The starting design is a 71-residue helical minibinder that lays its first helix across an integrase repeat-containing protein from an unclassified Shewanella. The target sequence may represent a single domain.

Target: MSKYTTIEAASIAAINLGIKSRAEYNNRYQDDPRLHSTPHSFFRDDWQAFGTWYGFLGNDIPDYYPTIEAASKAAINLGIKSRAEYNNRFQEDPRLHSTPHSFYRDDWQAFGTWYGFLGNNIPDYYPTIEAASKAAINLGIKSQSEYKKRYKEDPRLHSNPHRFYRDDWQAYGTWYGFLG

Starting design: SEEEYEERKREYDRFRRMRYRFAFKLYKFLKRRGVSPEMIMAIIMAAAAIFSRLERELFGPDLIARVRAEQ

The two are predicted to dock like this:
């Protein structure tokens, strides 16, 4: 009988056996002849994305908020105002991830890092690349390196304008056109 | 382009997150309704196979390989 070929099938098979820890898996995987002895090796390409041993055994996979926006709103509604406070209080909502900067990594910078995530200032970012460009030029910013250091001087400037305005970025002239 | 790659990588990561969460939501629903473990496994395996095919169709082997190599 062939081994499970998908990580979800292997995971749920182990959960159906009542396996709750890596140590228990190592002792009991042979109860289902289709379970791999080293699933972290066989599924290595998906292991981190699936949640490692905790996710694989189902013990620590709550329905985390599916978007950074929903997670941010939930944290703000709890009144959490700092990274340190978040680390102490995220367990008050089981759908909050312990490391949202990693879990939502694709959107983390664009959403404003911990500052934007906790709603200390959810900026009404400039709606057009033209307005953002004018604002950055008016600050006297002349290079991408300087922008990375100084964009926070205007709370409406996005940390990653190349991603935020990506539809227009090439046509506007990339960093050269943006910073004029 | 590098900007196109980063957008496609973001979509792929979101797709994988949705795929895996769906599997657990489906599992929990079926278990609560008293569906037998054997039928649950058949359903989960069929769904996972479909998502694996969809993943390759939506993103292609080159993007998938590149994203996985970076991890």
């Amino acid at each position: 009988m062939s081994k499970y070929t998908t990580i979800e099938a292997a995971s749920i098979a182990a959960i159906n056996l009542g396996i709750k820890s890596r140590a228990e898996y190592n002792n009991r995987y042979q109860d289902d002849p289709r379970l791999h002895s080293t699933p972290h090796s066989f599924f290595r390409d998906d292991w981190q994305a699936f949640g490692t041993w905790y996710g694989f055994l189902g013990n620590d996979i709550p329905d985390y908020y599916p978007t950074i926006e929903a997670a941010s709103k939930a944290a703000i509604n709890l009144g959490i105002k700092s990274r340190a406070e978040y680390n102490n209080r995220f367990q008050e909502d089981p759908r909050l991830h312990s490391t949202p900067h990693s879990f939502y990594r694709d959107d983390w910078q664009a959403f404003g890092t911990w500052y934007g995530f906790l709603g200390n200032n959810i900026p009404d970012y400039y709606p057009t690349i033209e307005a953002a460009s004018k604002a950055a030029i008016n600050l006297g910013i002349k290079s991408q390196s300087e922008y990375k250091k100084r964009y926070k001087e205007d709370p409406r400037l996005h940390s990653n304008p190349h991603r935020f305005y990506r539809d227009d970025w090439q046509a506007y002239g990339t960093w050269y056109g943006f910073l004029g | 382009s590098e900007e196109e790659y980063e957008e496609r990588k973001r979509e792929y990561d979101r797709f994988r997150r949705m795929r895996y969460r769906f599997a657990f939501k489906l599992y929990k629903f079926l278990k609560r309704r008293g569906v037998s473990p054997e039928m649950i496994m058949a359903i989960i395996m069929a769904a996972a196979a479909i998502f694996s095919r969809l993943e390759r169709e939506l993103f292609g082997p080159d993007l998938i390989a590149r994203v996985r190599a970076e991890q």

On helix 1, the binder's Y20 nestles among the target's I7, E8, D46, A49 and F50, while its R16 and R19 form salt bridges with target D46 and E8, respectively. Helix 2 rests M41 against target Y4, A9, I12 and A13, and helix 3 pairs R68 with target D46. All structures and effects described here come from computed predictions, not measurements.

Round 1 combines E7D and R21K, and the prediction suggests unchanged binding. Neither old side chain holds a steady contact, whereas D7 forms a salt bridge with target R105, and K21 with target D63. Binder R10, however, leaves target D106 and nears the like charge of R105, which may cancel the gains. Neither change is kept.

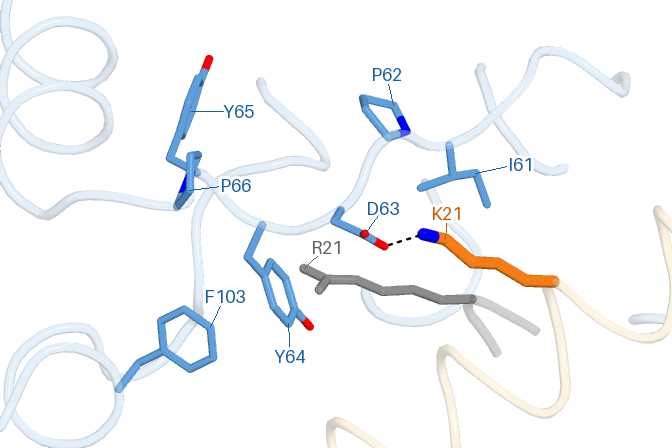
R21K near target I61, P62 and D63, with the old side chain gray, the new one orange and target residues blue. The close-ups each come from a single predicted structure, whose polar contacts are dashed; the text follows the consensus of the predictions, so the two can differ.

Round 2 tries Y27H, and all told the variant is predicted to bind more weakly. The tyrosine, on helix 1, lies against target I12 and I15 and hydrogen-bonds to N16. Histidine yields no reliable pose, so the cause is uncertain. Y27 stays.

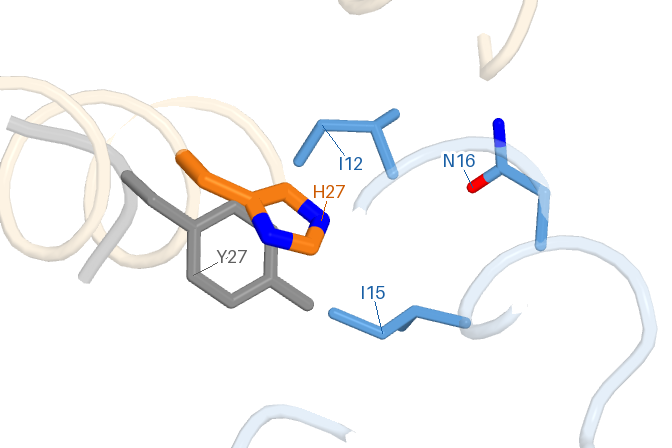
Y27H beside target I12, I15 and N16.

In round 3, the modelled affinity of the Y20F and M41Q variant probably stays level with the incumbent. F20 keeps the ring's packing but loses the hydrogen bond to target D46. Q41 trades most of methionine's packing for hydrogen bonds to the target backbone at A9 and A13. The pair is set aside.

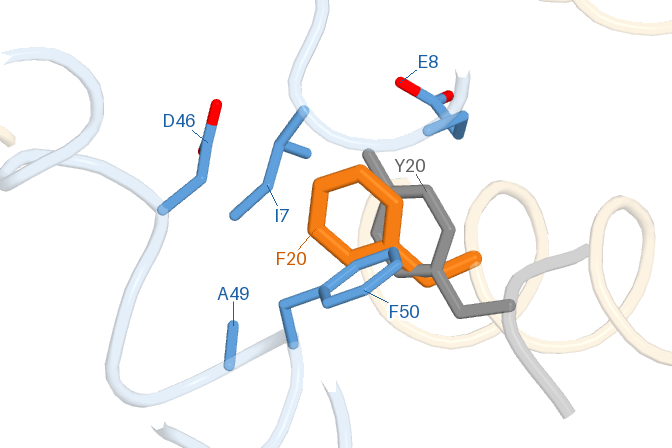
Y20F among target I7, E8, D46, A49 and F50.

Round 4 makes R19K, and the expected effect on affinity is detrimental. Arginine's salt bridge with target E8 dwindles to a glancing contact, so R19 stays. Positive charge alone seems insufficient here, perhaps because lysine lacks arginine's reach and forked tip.

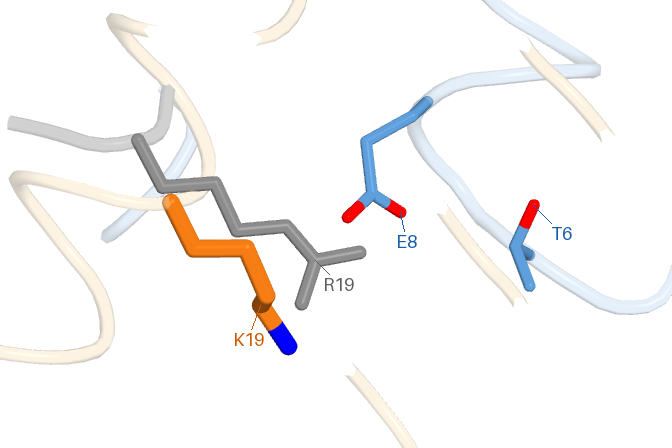
R19K beside target T6 and E8.

Following R10N and Y20F in round 5, predicted binding is enhanced. Position 10 gives up packing against target D106 and only grazes H97, S102 and F103, while F20 again packs without the bond to target D46. The binder shifts, and its R17 gains a hydrogen bond to the backbone of target P62. Neither change can be credited alone, and both enter the incumbent.

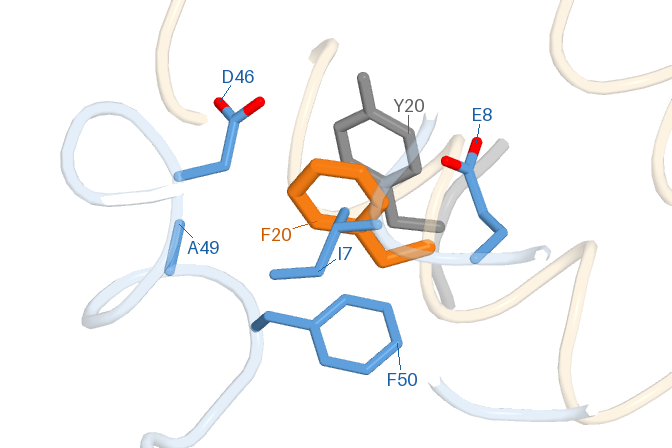
Y20F surrounded by target I7, E8, D46, A49 and F50.

For R19K with A23G in round 6, the calculation suggests far poorer binding. Both original residues contact target E8, and the variant cannot be placed with confidence. Glycine may compound the cost of R19K by removing a methyl group and loosening helix 1. Both are dropped.

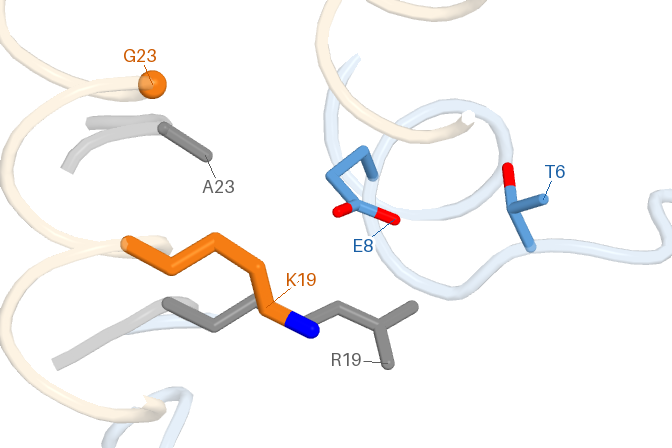
R19K and A23G near target T6 and E8.

Round 7 tries E6Q, which on balance is predicted to bind no differently. Near the start of helix 1, glutamate merely brushes target T99 and H101, while glutamine hydrogen-bonds to S102. That peripheral bond apparently adds little, and E6 stays.

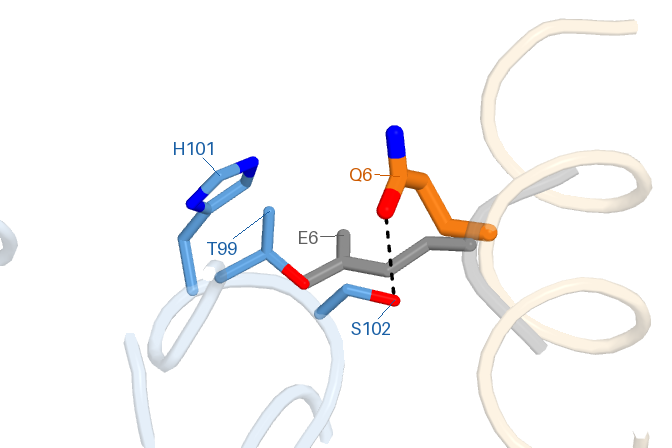
E6Q near target T99, H101 and S102, with the old binder laid onto the new pose.

Round 8 takes R21K alone, and computed affinity probably remains level with the incumbent. R21 by now forms a salt bridge with target D63. Lysine preserves it and adds packing and a backbone hydrogen bond at target I61. Either cation seems to serve, and the change is not adopted.

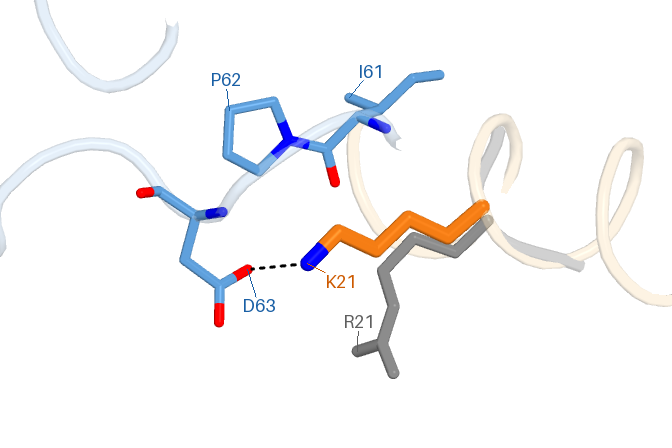
R21K near target I61, P62 and D63, with the old binder laid onto the new pose.

Round 9 pairs F24L with M41R, and the expected effect is strongly detrimental. Binder F24 lies against target F50 and I61, and binder M41 covers a largely nonpolar patch. The variant finds no dependable pose. Lost ring packing or a buried charge could be responsible, and both changes are discarded.

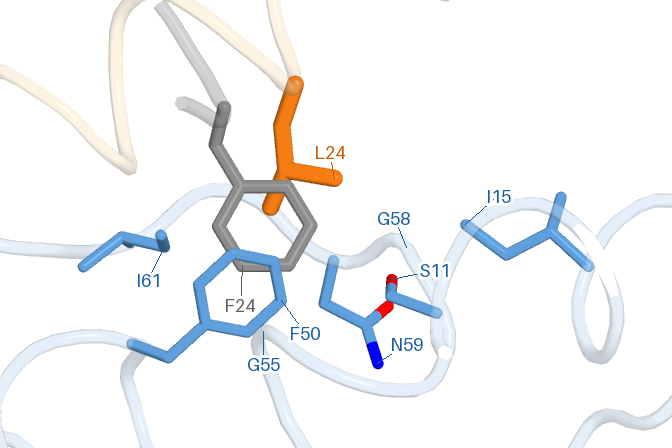
F24L among target S11, I15, F50 and I61.

With R19E in round 10, predicted binding is sharply reduced. An acid replaces the salt-bridge partner of target E8, making repulsion a likely cause, although there is no trustworthy pose to inspect. R19 is retained.

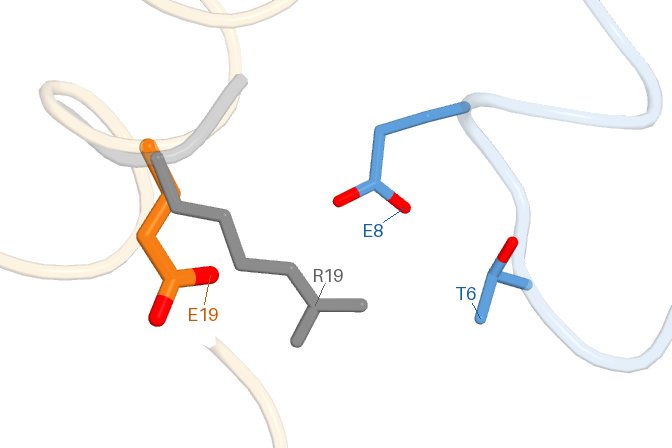
R19E near target T6 and E8, with the variant laid onto the earlier design's pose.

Modelling Y27M in round 11 suggests poorer binding. Methionine still touches target I12 but loses the packing against I15 and the hydrogen bond to N16. New packing by binder R16 and R21 apparently fails to compensate, so Y27 remains.

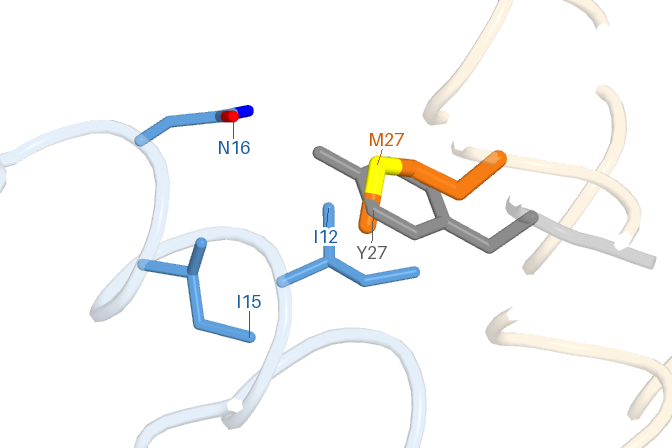
Y27M beside target I12, I15 and N16.

Round 12 brings R17I, and overall the variant is expected to bind no differently. Isoleucine still leans on target Y64 but gives up hydrogen bonds to that residue and the P62 backbone. Binder R21 gains contacts with target I61 and P62, possibly offsetting the loss. The incumbent stands.

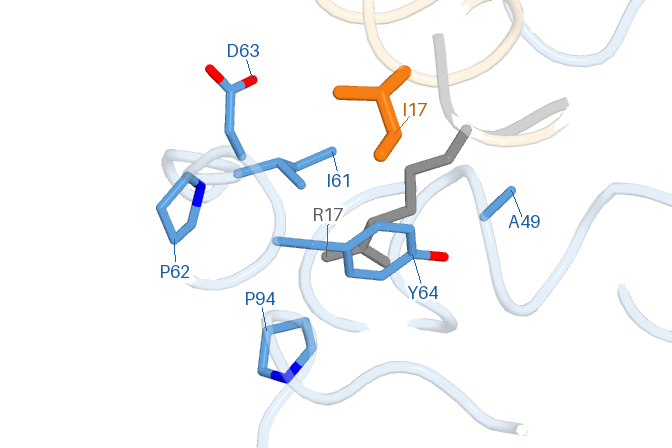
R17I near target A49, P62 and Y64.

In round 13, the F24R variant's predicted affinity probably rises above the incumbent's. Where phenylalanine meets target F50 and I61, arginine runs along G58 and I61 and hydrogen-bonds to S11 and the backbone of G55 and N59. This site seems to reward a long side chain ending in hydrogen-bond donors. Binder R17 and R21 also gain bonds to the target backbone, and F24R is carried forward.

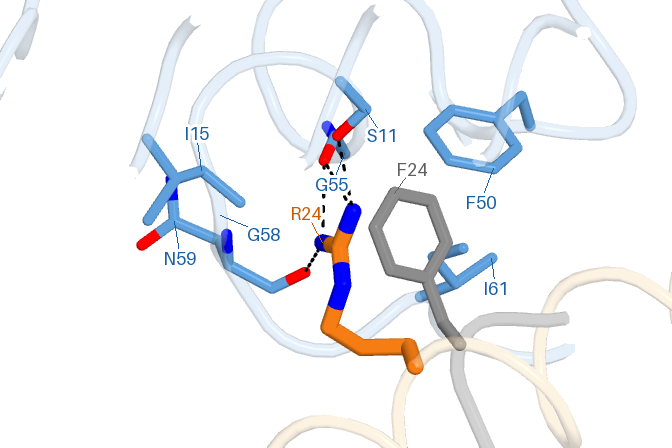
F24R among target S11, F50, G55, G58, N59 and I61.

Round 14 makes N10F, and the computed effect on affinity is detrimental. Both side chains touch target F103, but asparagine by now also hydrogen-bonds to the backbone of target S102. A phenyl ring cannot do so, which plausibly explains the decline. N10 stays.

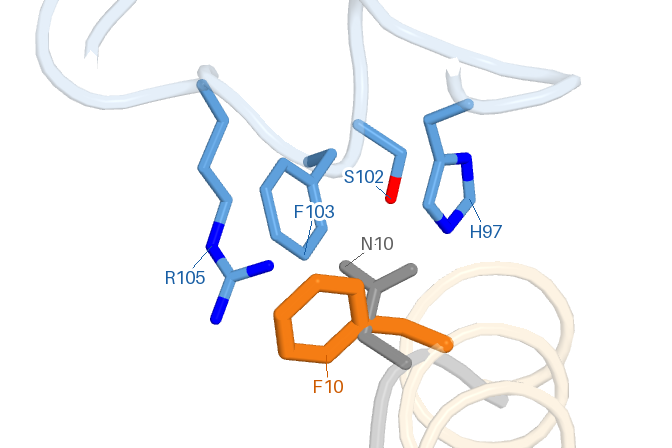
N10F near target H97, S102, F103 and R105.

After R21G in round 15, modelled binding is reduced. Glycine forfeits the salt bridge to target D63 and the contacts with I61, while binder D13 and R17 lose their hold on target H97 and A49, respectively. The side chain may help seat this stretch of helix, and the change is rejected.

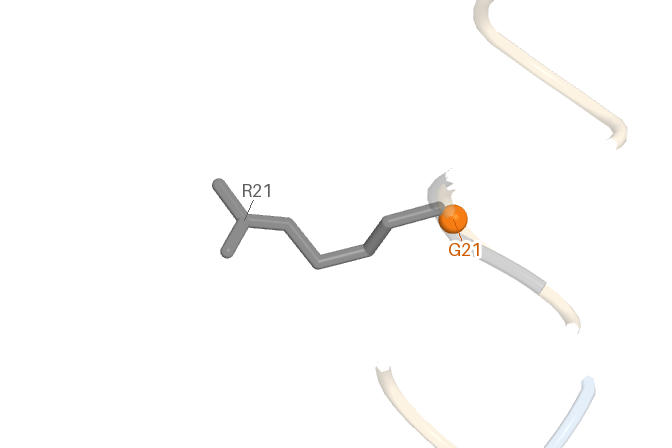
R21G with the old binder laid onto the new pose and no target residue close enough to draw.

Round 16 combines R16K and R21K, and the prediction suggests better binding. K16 keeps the bond to the backbone of target D45 and the salt bridge with D46, adding packing against D46 and A49. K21 still pairs with target D63 and touches I61 but loses the backbone bond. The earlier neutrality of R21K hints at a role for K16, which is not tested alone. Both join the incumbent.

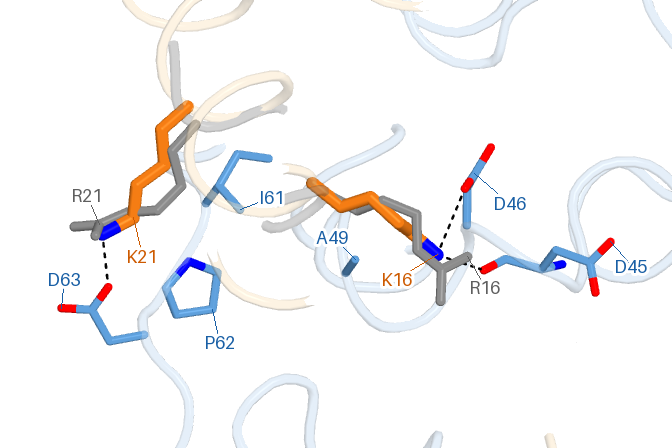
R16K and R21K near target D45, D46, A49, I61 and D63.

Round 17 returns to Y27H, and all told the variant is predicted to bind no differently. Both rings lie against target I12 and I15. In this incumbent, tyrosine no longer bonds to target N16, which may explain the difference from round 2. Y27 is kept.

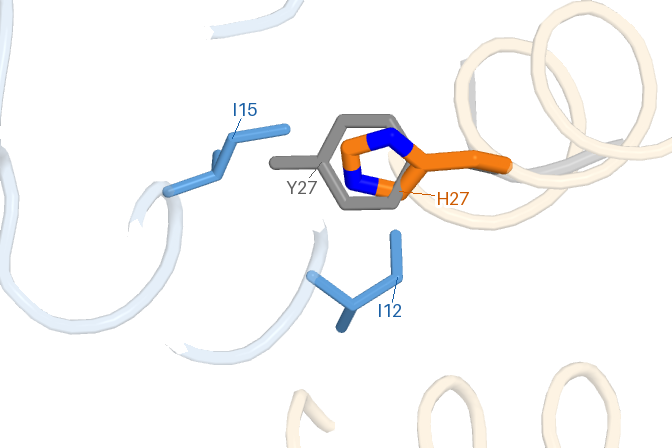
Y27H beside target I12 and I15.

In round 18, the R17K variant's computed affinity probably climbs above the incumbent's. Lysine retains the backbone bonds to target A49 and P62 and the packing against A49 and Y64, but lets go of P94 and I61. Binder F20 now reaches target I61, though these contacts do not clearly explain the gain. The change is adopted.

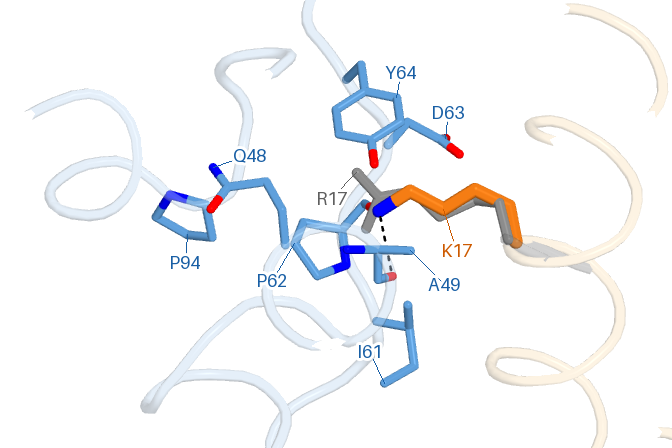
R17K among target A49, I61, P62, Y64 and P94.

The best design carries R10N, R16K, R17K, Y20F, R21K and F24R. Its interface is modelled with confidence, and it is predicted to bind far better than the start.

Final design: SEEEYEERKNEYDRFKKMRFKFARKLYKFLKRRGVSPEMIMAIIMAAAAIFSRLERELFGPDLIARVRAEQ

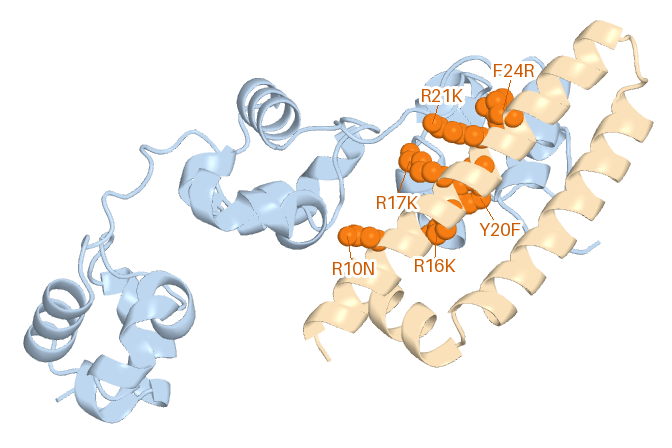
The final complex, with the target pale blue, the binder pale orange and side chains that differ from the start as orange spheres.

The predictions favor a first helix with an aromatic ring at position 20 and positive side chains around it. Binder position 19 wants arginine opposite target E8, and position 24 does best with arginine reaching target S11 and the G55 to N59 backbone. Lysines suit binder positions 16 and 21, facing target D46 and D63, and position 17, bonding to the target backbone. Asparagine is preferred to phenylalanine at 10, and a ring at 27 covers target I12 and I15, alongside nonpolar packing from helix 2.

The predictions argue against lysine or glutamate at binder position 19, glycine at 21, methionine at 27, and the pairs R19K with A23G and F24L with M41R. An added hydrogen bond at the rim, as with E6Q, is expected to bring little on its own.